# Minibinder edits against an SH2 domain-containing protein

The target is an SH2 domain-containing protein from Euacanthomorphacea.

Target sequence: MSVILCLCSLSSSPHCLARPWSWYHSSVSRQQAEAQLQRCREASFLVRDSESGTSKYSIALKTSHSCVHIIVAQTKTSKGLGFTLDQSSCVFSSIPELVHHYCIHRLPFNGAEHMTLQHPLPRQQ

Starting binder: NHMSKAEVEAFKKVLIKQIERISEMQFRMKMKTEKDPEDAKGEHKMLLAEAIMMLKQLNVNELKMLKRMFDEMLKKLLQ

This is the structural model for those sequences.
């Protein structure tokens, strides 16, 4: 029995993501993410390792016509390392907290400012 | 039933350490057959972060049940 399955069985709160591990694709490149999202509906997304030297993670998101890549910035806070989408945005202690926040709050970017993270693209298992 | 806010936070800290311990033991067993250890490490780190996030949102009764589940899991893993 995995730890995450134990936690899923105990949670009484509804979540926009039924399987939180389904959206993280550690080995998927920028181009591979675009190829996988090409046939997906709008607001489909995944989180991948970033190819940038300044960040560890990116969100790949399907828009109406294309795929956008949102860099997840890392910043030091008084409580340790934090994650944010923009210096003026909320700072989160973990990627799952960031993802869950933007499932219910609109993204703070031109080209995606009316979108939320709606449809996680599952990894192949 | 009536734990103070400080007692609940201390209990969460204990349970987070137990999550880390159980998750590490299970990960080491999985790594014995893993072809790509760097991908497995990234997945493990993300799953652990997600588990901690979920734990922080549990109420007191759910935390007590989690403790019992973790005690059973640790007992099996230490056999």
């Amino acid at each position: 029995m995995s730890v995450i399955l134990c936690l899923c069985s105990l949670s009484s709160s509804p979540h926009c993501l039924a399987r939180p591990w389904s959206w993280y694709h550690s080995s998927v490149s920028r181009q591979q993410a675009e190829a996988q999202l090409q046939r997906c509906r709008e607001a489909s997304f995944l989180v991948r390792d970033s190819e940038s030297g300044t960040s560890k993670y990116s969100i790949a998101l399907k828009t109406s016509h294309s795929c956008v890549h949102i860099i997840v910035a890392q910043t030091k806070t008084s409580k340790g390392l934090g994650f944010t989408l923009d210096q003026s945005s909320c700072v989160f202690s973990s990627i799952p907290e960031l993802v869950h926040h933007y499932c219910i709050h609109r993204l703070p970017f031109n080209g995606a400012e009316h979108m939320t993270l709606q449809h996680p693209l599952p990894r192949q298992q | 039933n009536h734990m103070s806010k400080a007692e609940v936070e201390a209990f969460k800290k204990v349970l987070i350490k137990q999550i880390e311990r159980i998750s590490e033991m299970q990960f080491r067993m999985k790594m014995k057959t893993e072809k790509d250890p760097e991908d497995a490490k990234g997945e493990h780190k993300m799953l652990l972060a997600e588990a901690i996030m979920m734990l922080k949102q549990l109420n007191v009764n759910e935390l007590k049940m989690l403790k019992r589940m973790f005690d059973e899991m640790l007992k099996k893993l230490l056999q």

All structures and binding outcomes here are computer predictions, not measurements.

## The central helix and its neighbours

The first candidate is Ala49Tyr/Met54Leu, on the binder's central helix 2. Ala49 rests on target Pro96, and Met54 on target Leu7 and Cys8. Engineered into the starting design, the pair greatly loosens predicted binding. No reliable pose emerges; crowding at Pro96 is plausible, but either edit could be responsible.

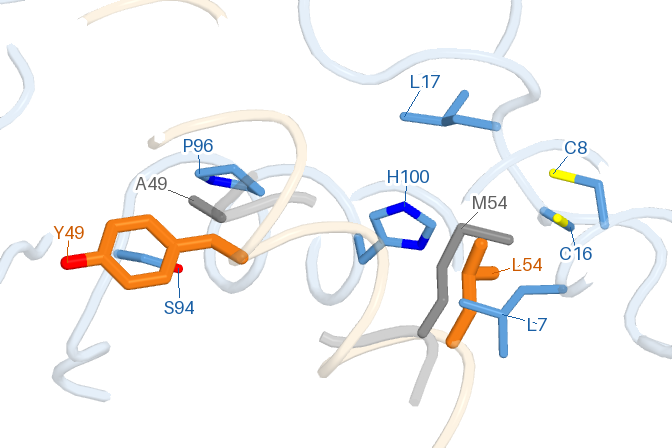
Ala49Tyr/Met54Leu near target Pro96, Leu7 and Cys8, with old side chains gray, new ones orange and target residues blue. Throughout, dashed lines are the polar contacts of just the one model drawn; some don't hold up in repeat predictions, and the text doesn't count them.

Glu50Ile/Met69Tyr replaces a glutamate lying against target Ile4, Pro20 and Pro96, and a helix 3 methionine against target Cys6 and Leu10. With these edits, predicted binding suffers. The binder's placement is uncertain, so contacts cannot say why.

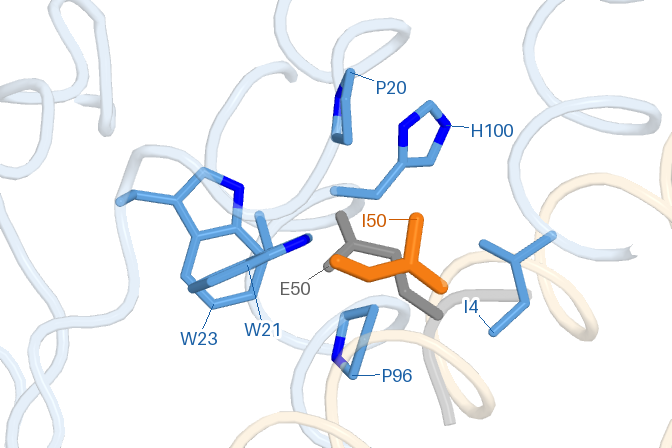
Glu50Ile among target Ile4, Pro20 and Pro96.

In Gln26Met/Met46Leu, the original glutamine hydrogen-bonds to the backbone of target Met1, while Met46 nestles among target Trp23, Tyr24, Tyr57, Ile95 and Pro96. The predicted call: far worse. There is no dependable pose. Methionine cannot reproduce glutamine's bond, and branched leucine may fit the aromatic cluster poorly.

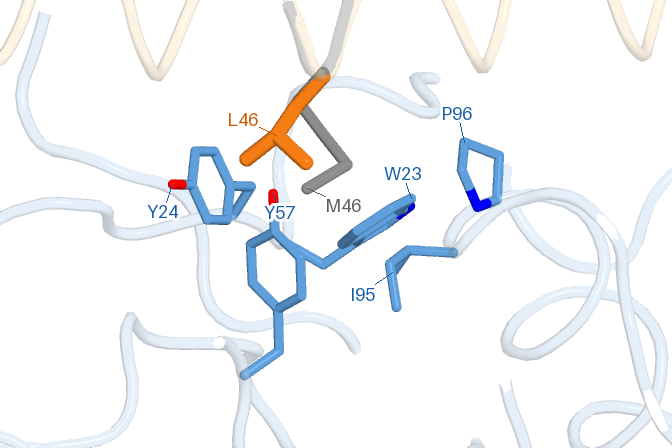
Met46Leu overlaid on the earlier pose, by target Trp23, Tyr24 and Tyr57.

Glu50Asp/Met73Glu shortens the side chain touching target Ile4, Pro20 and Pro96, and charges the one touching target Cys6. Built into the starting design, it sharply weakens modelled binding. The complex is unresolved; lost reach and the cost of burying a charge are both possible causes.

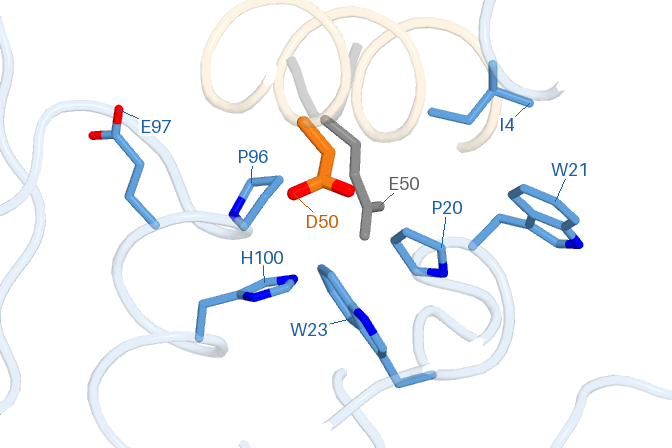
Glu50Asp overlaid on the earlier pose, by target Ile4, Pro20 and Pro96.

Ala49Tyr/Met65Asp alters the contacts with target Pro96 and Leu10, respectively. Here, expected binding suffers badly. No clear pose forms. Aspartate is probably a poor partner for leucine, though the tyrosine is again a suspect.

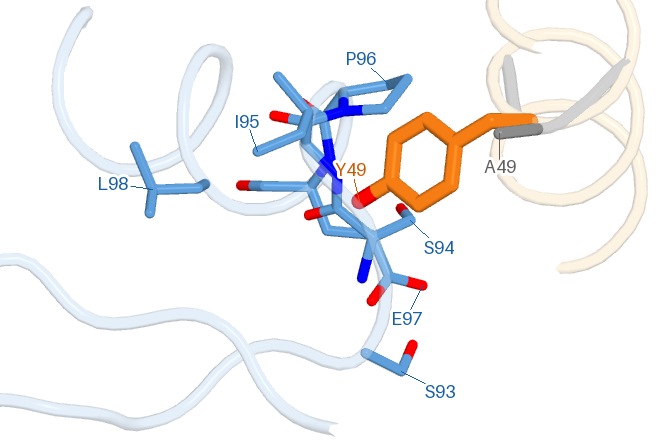
Ala49Tyr overlaid on the earlier pose, by target Ser94 and Pro96.

## Around target Leu10, Trp21 and Tyr24

Ile22Met/Glu62Leu changes a helix 1 residue touching target Val3 and a helix 3 glutamate that hydrogen-bonds to target Ser12. The computed verdict: far worse. With no trustworthy pose, the loss of a polar group at position 62 is only a possible reason.

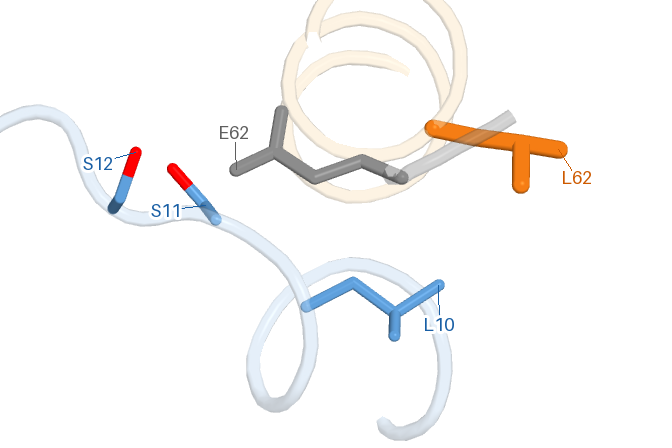
Glu62Leu overlaid on the earlier pose, by target Leu10 and Ser12.

Leu47Glu/Glu62Lys swaps that same glutamate, along with a helix 2 leucine resting on target Trp21. Introduced into the starting design, the pair tightens predicted binding, and both edits carry forward.

Glu47 keeps target Trp21 and adds Ile4. Lys62 lies against target Leu10 and hydrogen-bonds to its backbone. Binder Leu58 also gains that leucine, while binder Glu43 loses its salt bridge to target Arg123. Both new side chains combine a greasy stem with a charged tip, which may suit partly exposed sites, but neither is tested alone.

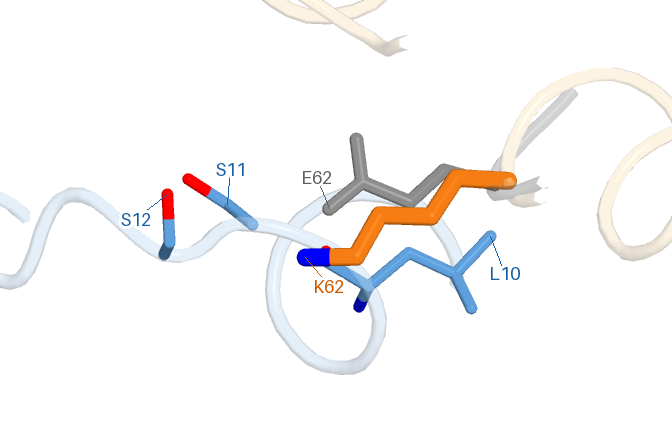
Glu62Lys beside target Leu10, Ser11 and Ser12.

Asp39His/Gly42Trp puts rings on helix 2, where Asp39 now only grazes target Ser26 and Ser27, and Gly42 grazes target Tyr24. Against the best design so far, predicted binding suffers heavily. No convincing pose remains, perhaps because rigid tryptophan cannot fit here.

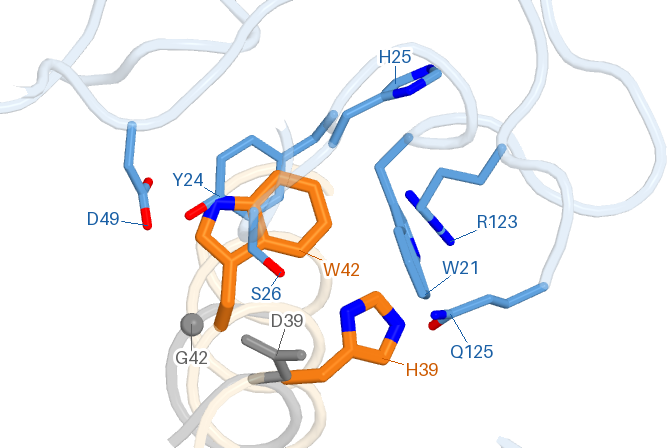
Asp39His/Gly42Trp overlaid on the earlier pose, by target Tyr24 and Ser26.

Glu47Val/Leu66Trp replaces the glutamate on target Ile4 and Trp21 and a helix 3 leucine on target Leu7 and Leu10. The prediction: far worse. The docking is uncertain. Valine favours helices less, and tryptophan may overfill the leucine's space.

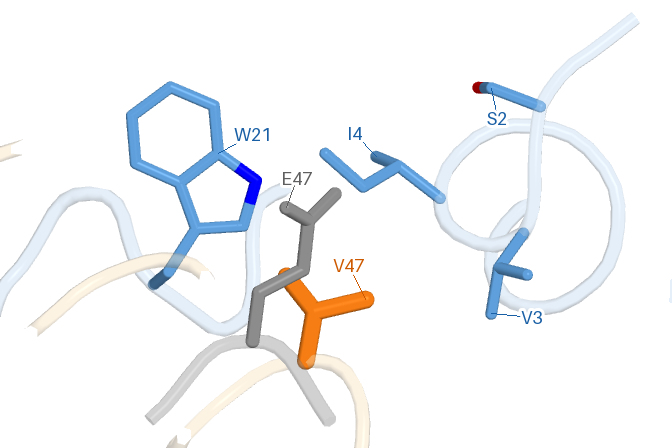
Glu47Val beside target Ile4 and Trp21.

In Ala51Gly/Leu58Phe, the alanine only brushes target Val3, Ile4 and Leu7, while the loop leucine leans on target Leu10. Added to the best design so far, these edits greatly loosen computed binding. No firm pose results; glycine may destabilize helix 2, or phenylalanine may crowd the loop.

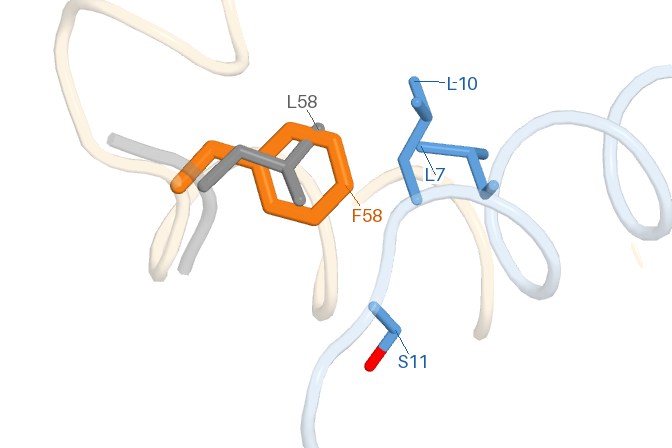
Leu58Phe overlaid on the earlier pose, by target Leu7 and Leu10.

## Facing target Pro96 and Ile4

Glu47Asp/Ala49Ser shortens the residue on target Ile4 and Trp21 and adds a hydroxyl beside target Pro96. For this pair, modelled binding suffers severely. The geometry is unresolved, though both replacements favour helices less than the originals, which could matter.

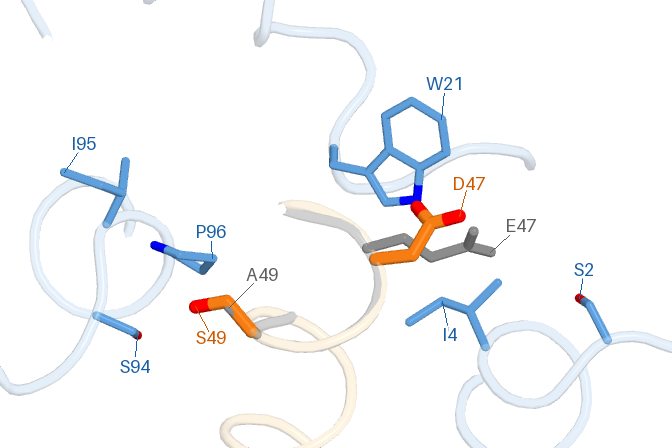
Glu47Asp/Ala49Ser overlaid on the earlier pose, by target Trp21 and Pro96.

Ala49His/Lys56His changes the alanine on target Pro96 and a lysine salt-bridged to target Glu97. The predicted call: far worse. The binder finds no reliable position. A ring at 49 may fit badly, and mostly neutral histidine would struggle to keep the bridge.

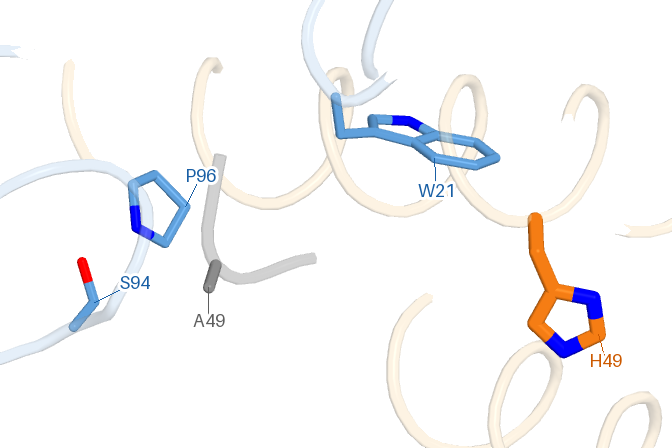
Ala49His overlaid on the earlier pose, by target Ser94 and Pro96.

Glu47Gln/Ala49Asp removes the charge by target Ile4 and Trp21 and places one by target Pro96. Engineered into the best design so far, it roughly preserves predicted binding and is not kept. Gln47 retains only target Trp21, while Asp49 touches target Ser94 and Pro96. Binder Met46 gains target Trp21, and binder Glu50 loses a hydrogen bond to target His100. These changes may cancel out, and position 49 apparently accepts more than alanine.

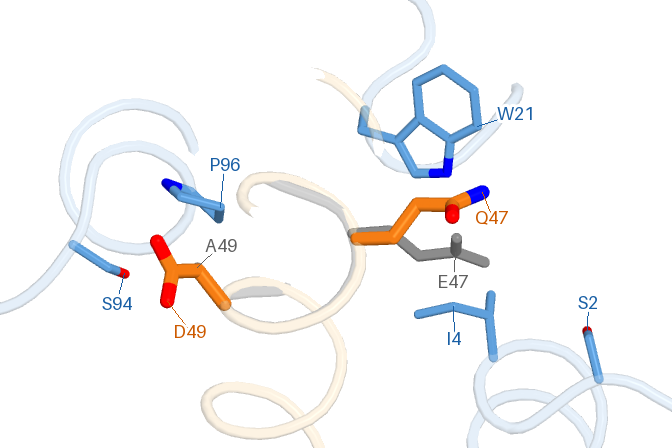
Glu47Gln/Ala49Asp near target Trp21, Ser94 and Pro96.

Met54Ile/Met73Gln replaces two methionines: Met54 now covers target Ile4, Leu7, Cys8 and Cys16, and Met73 covers target Ser2, Val3 and Cys6. Here, expected binding suffers. Ile54 reaches only target Leu7, and Gln73 holds no lasting contact. Lost packing probably outweighs the links gained from binder Glu43 to target Arg123 and from binder Glu47 to target Ser2.

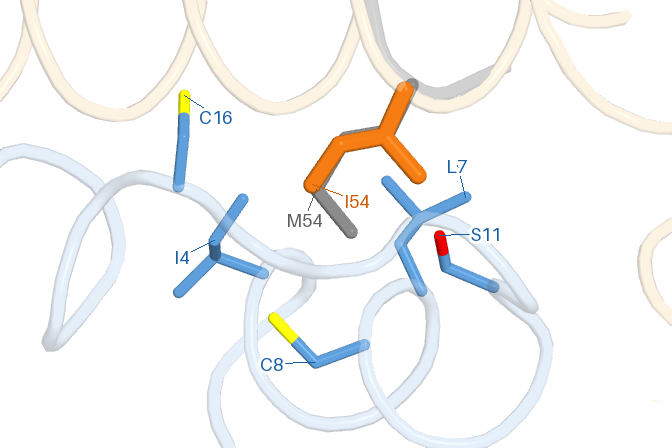
Met54Ile among target Ile4, Leu7, Cys8 and Cys16.

Ala49Phe/Glu50Leu edits two neighbours of target Pro96; Glu50 also touches target Ile4, Pro20 and Trp21 and hydrogen-bonds to target His100. The computed verdict: far worse. No credible pose emerges. Leucine cannot make that bond, and the ring at 49 may add strain.

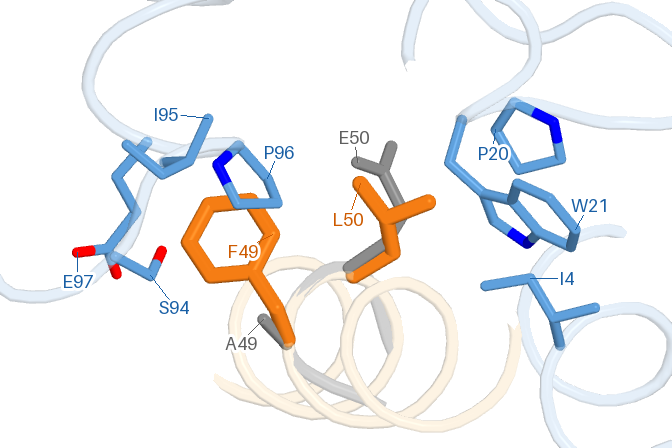
Ala49Phe/Glu50Leu overlaid on the earlier pose, by target Trp21 and Pro96.

## Toward target Asp49 and His100

Thr33Glu/Gly42Arg changes a helix 1 threonine with no stable target contact and the glycine skimming target Tyr24. Built into the best design so far, it leaves predicted binding about the same and is not adopted. Glu33 finds no steady partner. Arg42 forms a salt bridge with target Asp49, and binder Glu43 regains target Arg123. Such bridges may add little because water competes for the charges.

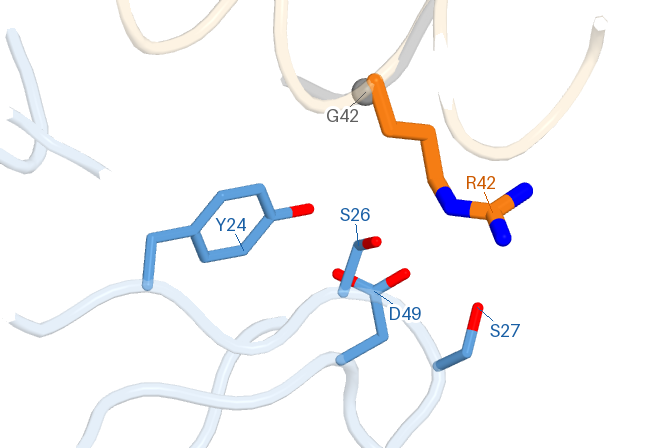
Gly42Arg near target Tyr24 and Asp49.

Gly42Arg/Met53Tyr pairs the same glycine edit with replacement of a helix 2 methionine lying across target Pro96, Glu97 and His100. With this combination, predicted binding improves greatly, and both edits carry forward.

Arg42 again bridges to target Asp49, Tyr53 covers the same three residues as the methionine, and binder Asp39 gains a hydrogen bond to target Ser26. A flat aromatic ring may sit better against proline and histidine. The previous candidate points to tyrosine as the main contributor, although it may need the arginine alongside.

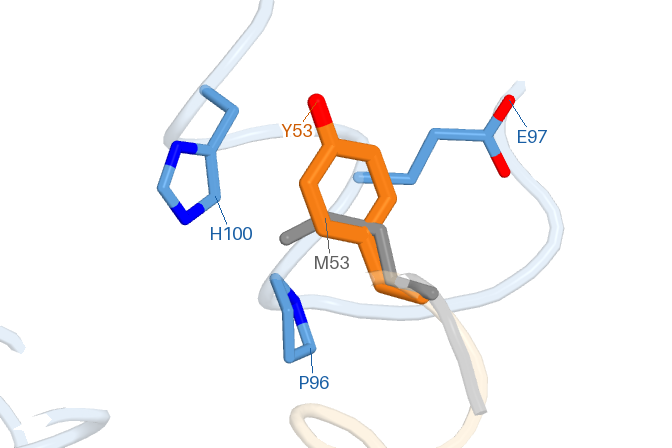
Met53Tyr against target Pro96, Glu97 and His100.

Glu47Asp/Tyr53Met shortens the glutamate on target Ile4 and Trp21 and removes the ring from target Pro96, Glu97 and His100. The prediction: worse. Met53 keeps the tyrosine's partners, while Asp47 trades its packing for a salt bridge to target Arg123. Binder Glu43 shifts from target Trp21 to Tyr24 and Ser26, and binder Asp39 loses its bond to that serine. The result fits a preference for tyrosine at 53, but the shorter residue at 47 could also explain it.

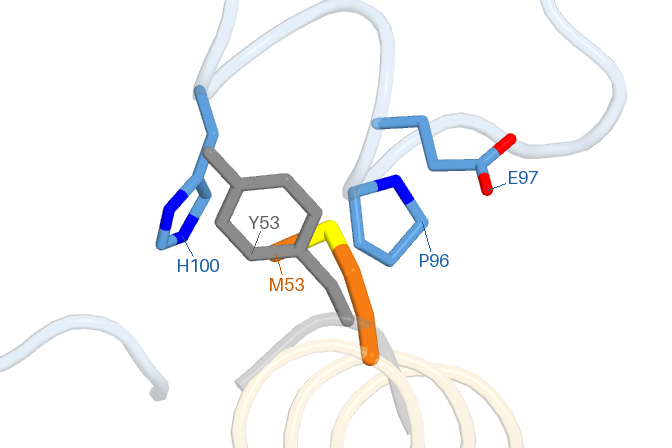
Tyr53Met against target Pro96, Glu97 and His100.

## The whole interface

The best design overall carries Gly42Arg/Leu47Glu/Met53Tyr/Glu62Lys. It is predicted to bind far better than the start, with a confidently modelled interface.

Final binder: NHMSKAEVEAFKKVLIKQIERISEMQFRMKMKTEKDPEDAKREHKMELAEAIYMLKQLNVNKLKMLKRMFDEMLKKLLQ

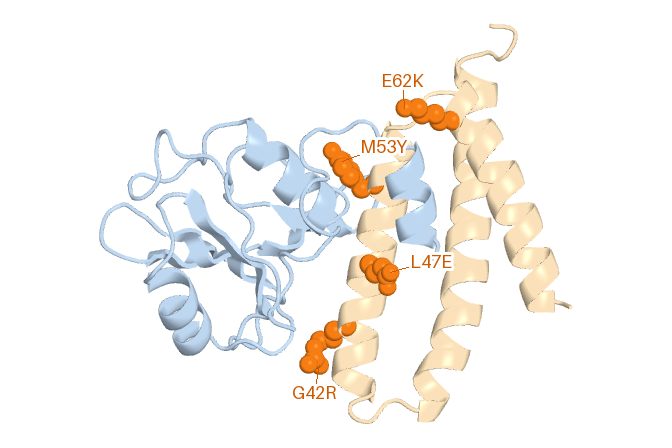
The final complex, with the target pale blue, the binder pale orange and side chains differing from the start as orange spheres.

The predictions favour a binder anchored by helix 2: flexible Met46 among target Trp23, Tyr24 and Tyr57, Glu50 reaching target His100, and aromatic Tyr53 over target Pro96 and His100. Hydrophobic binder residues 19, 22, 54, 58, 65, 66, 69, 70 and 73 wrap the target helix from Val3 to Leu10. Long side chains with polar tips suit binder positions 47 and 62, and Arg42 supplies a salt bridge of uncertain value.

They disfavour rings at binder position 49, replacing Glu50, shorter side chains at 47, and trading the interface methionines for branched or strongly polar residues. Because every candidate carries two edits, these are trends, and no single edit's effect is established.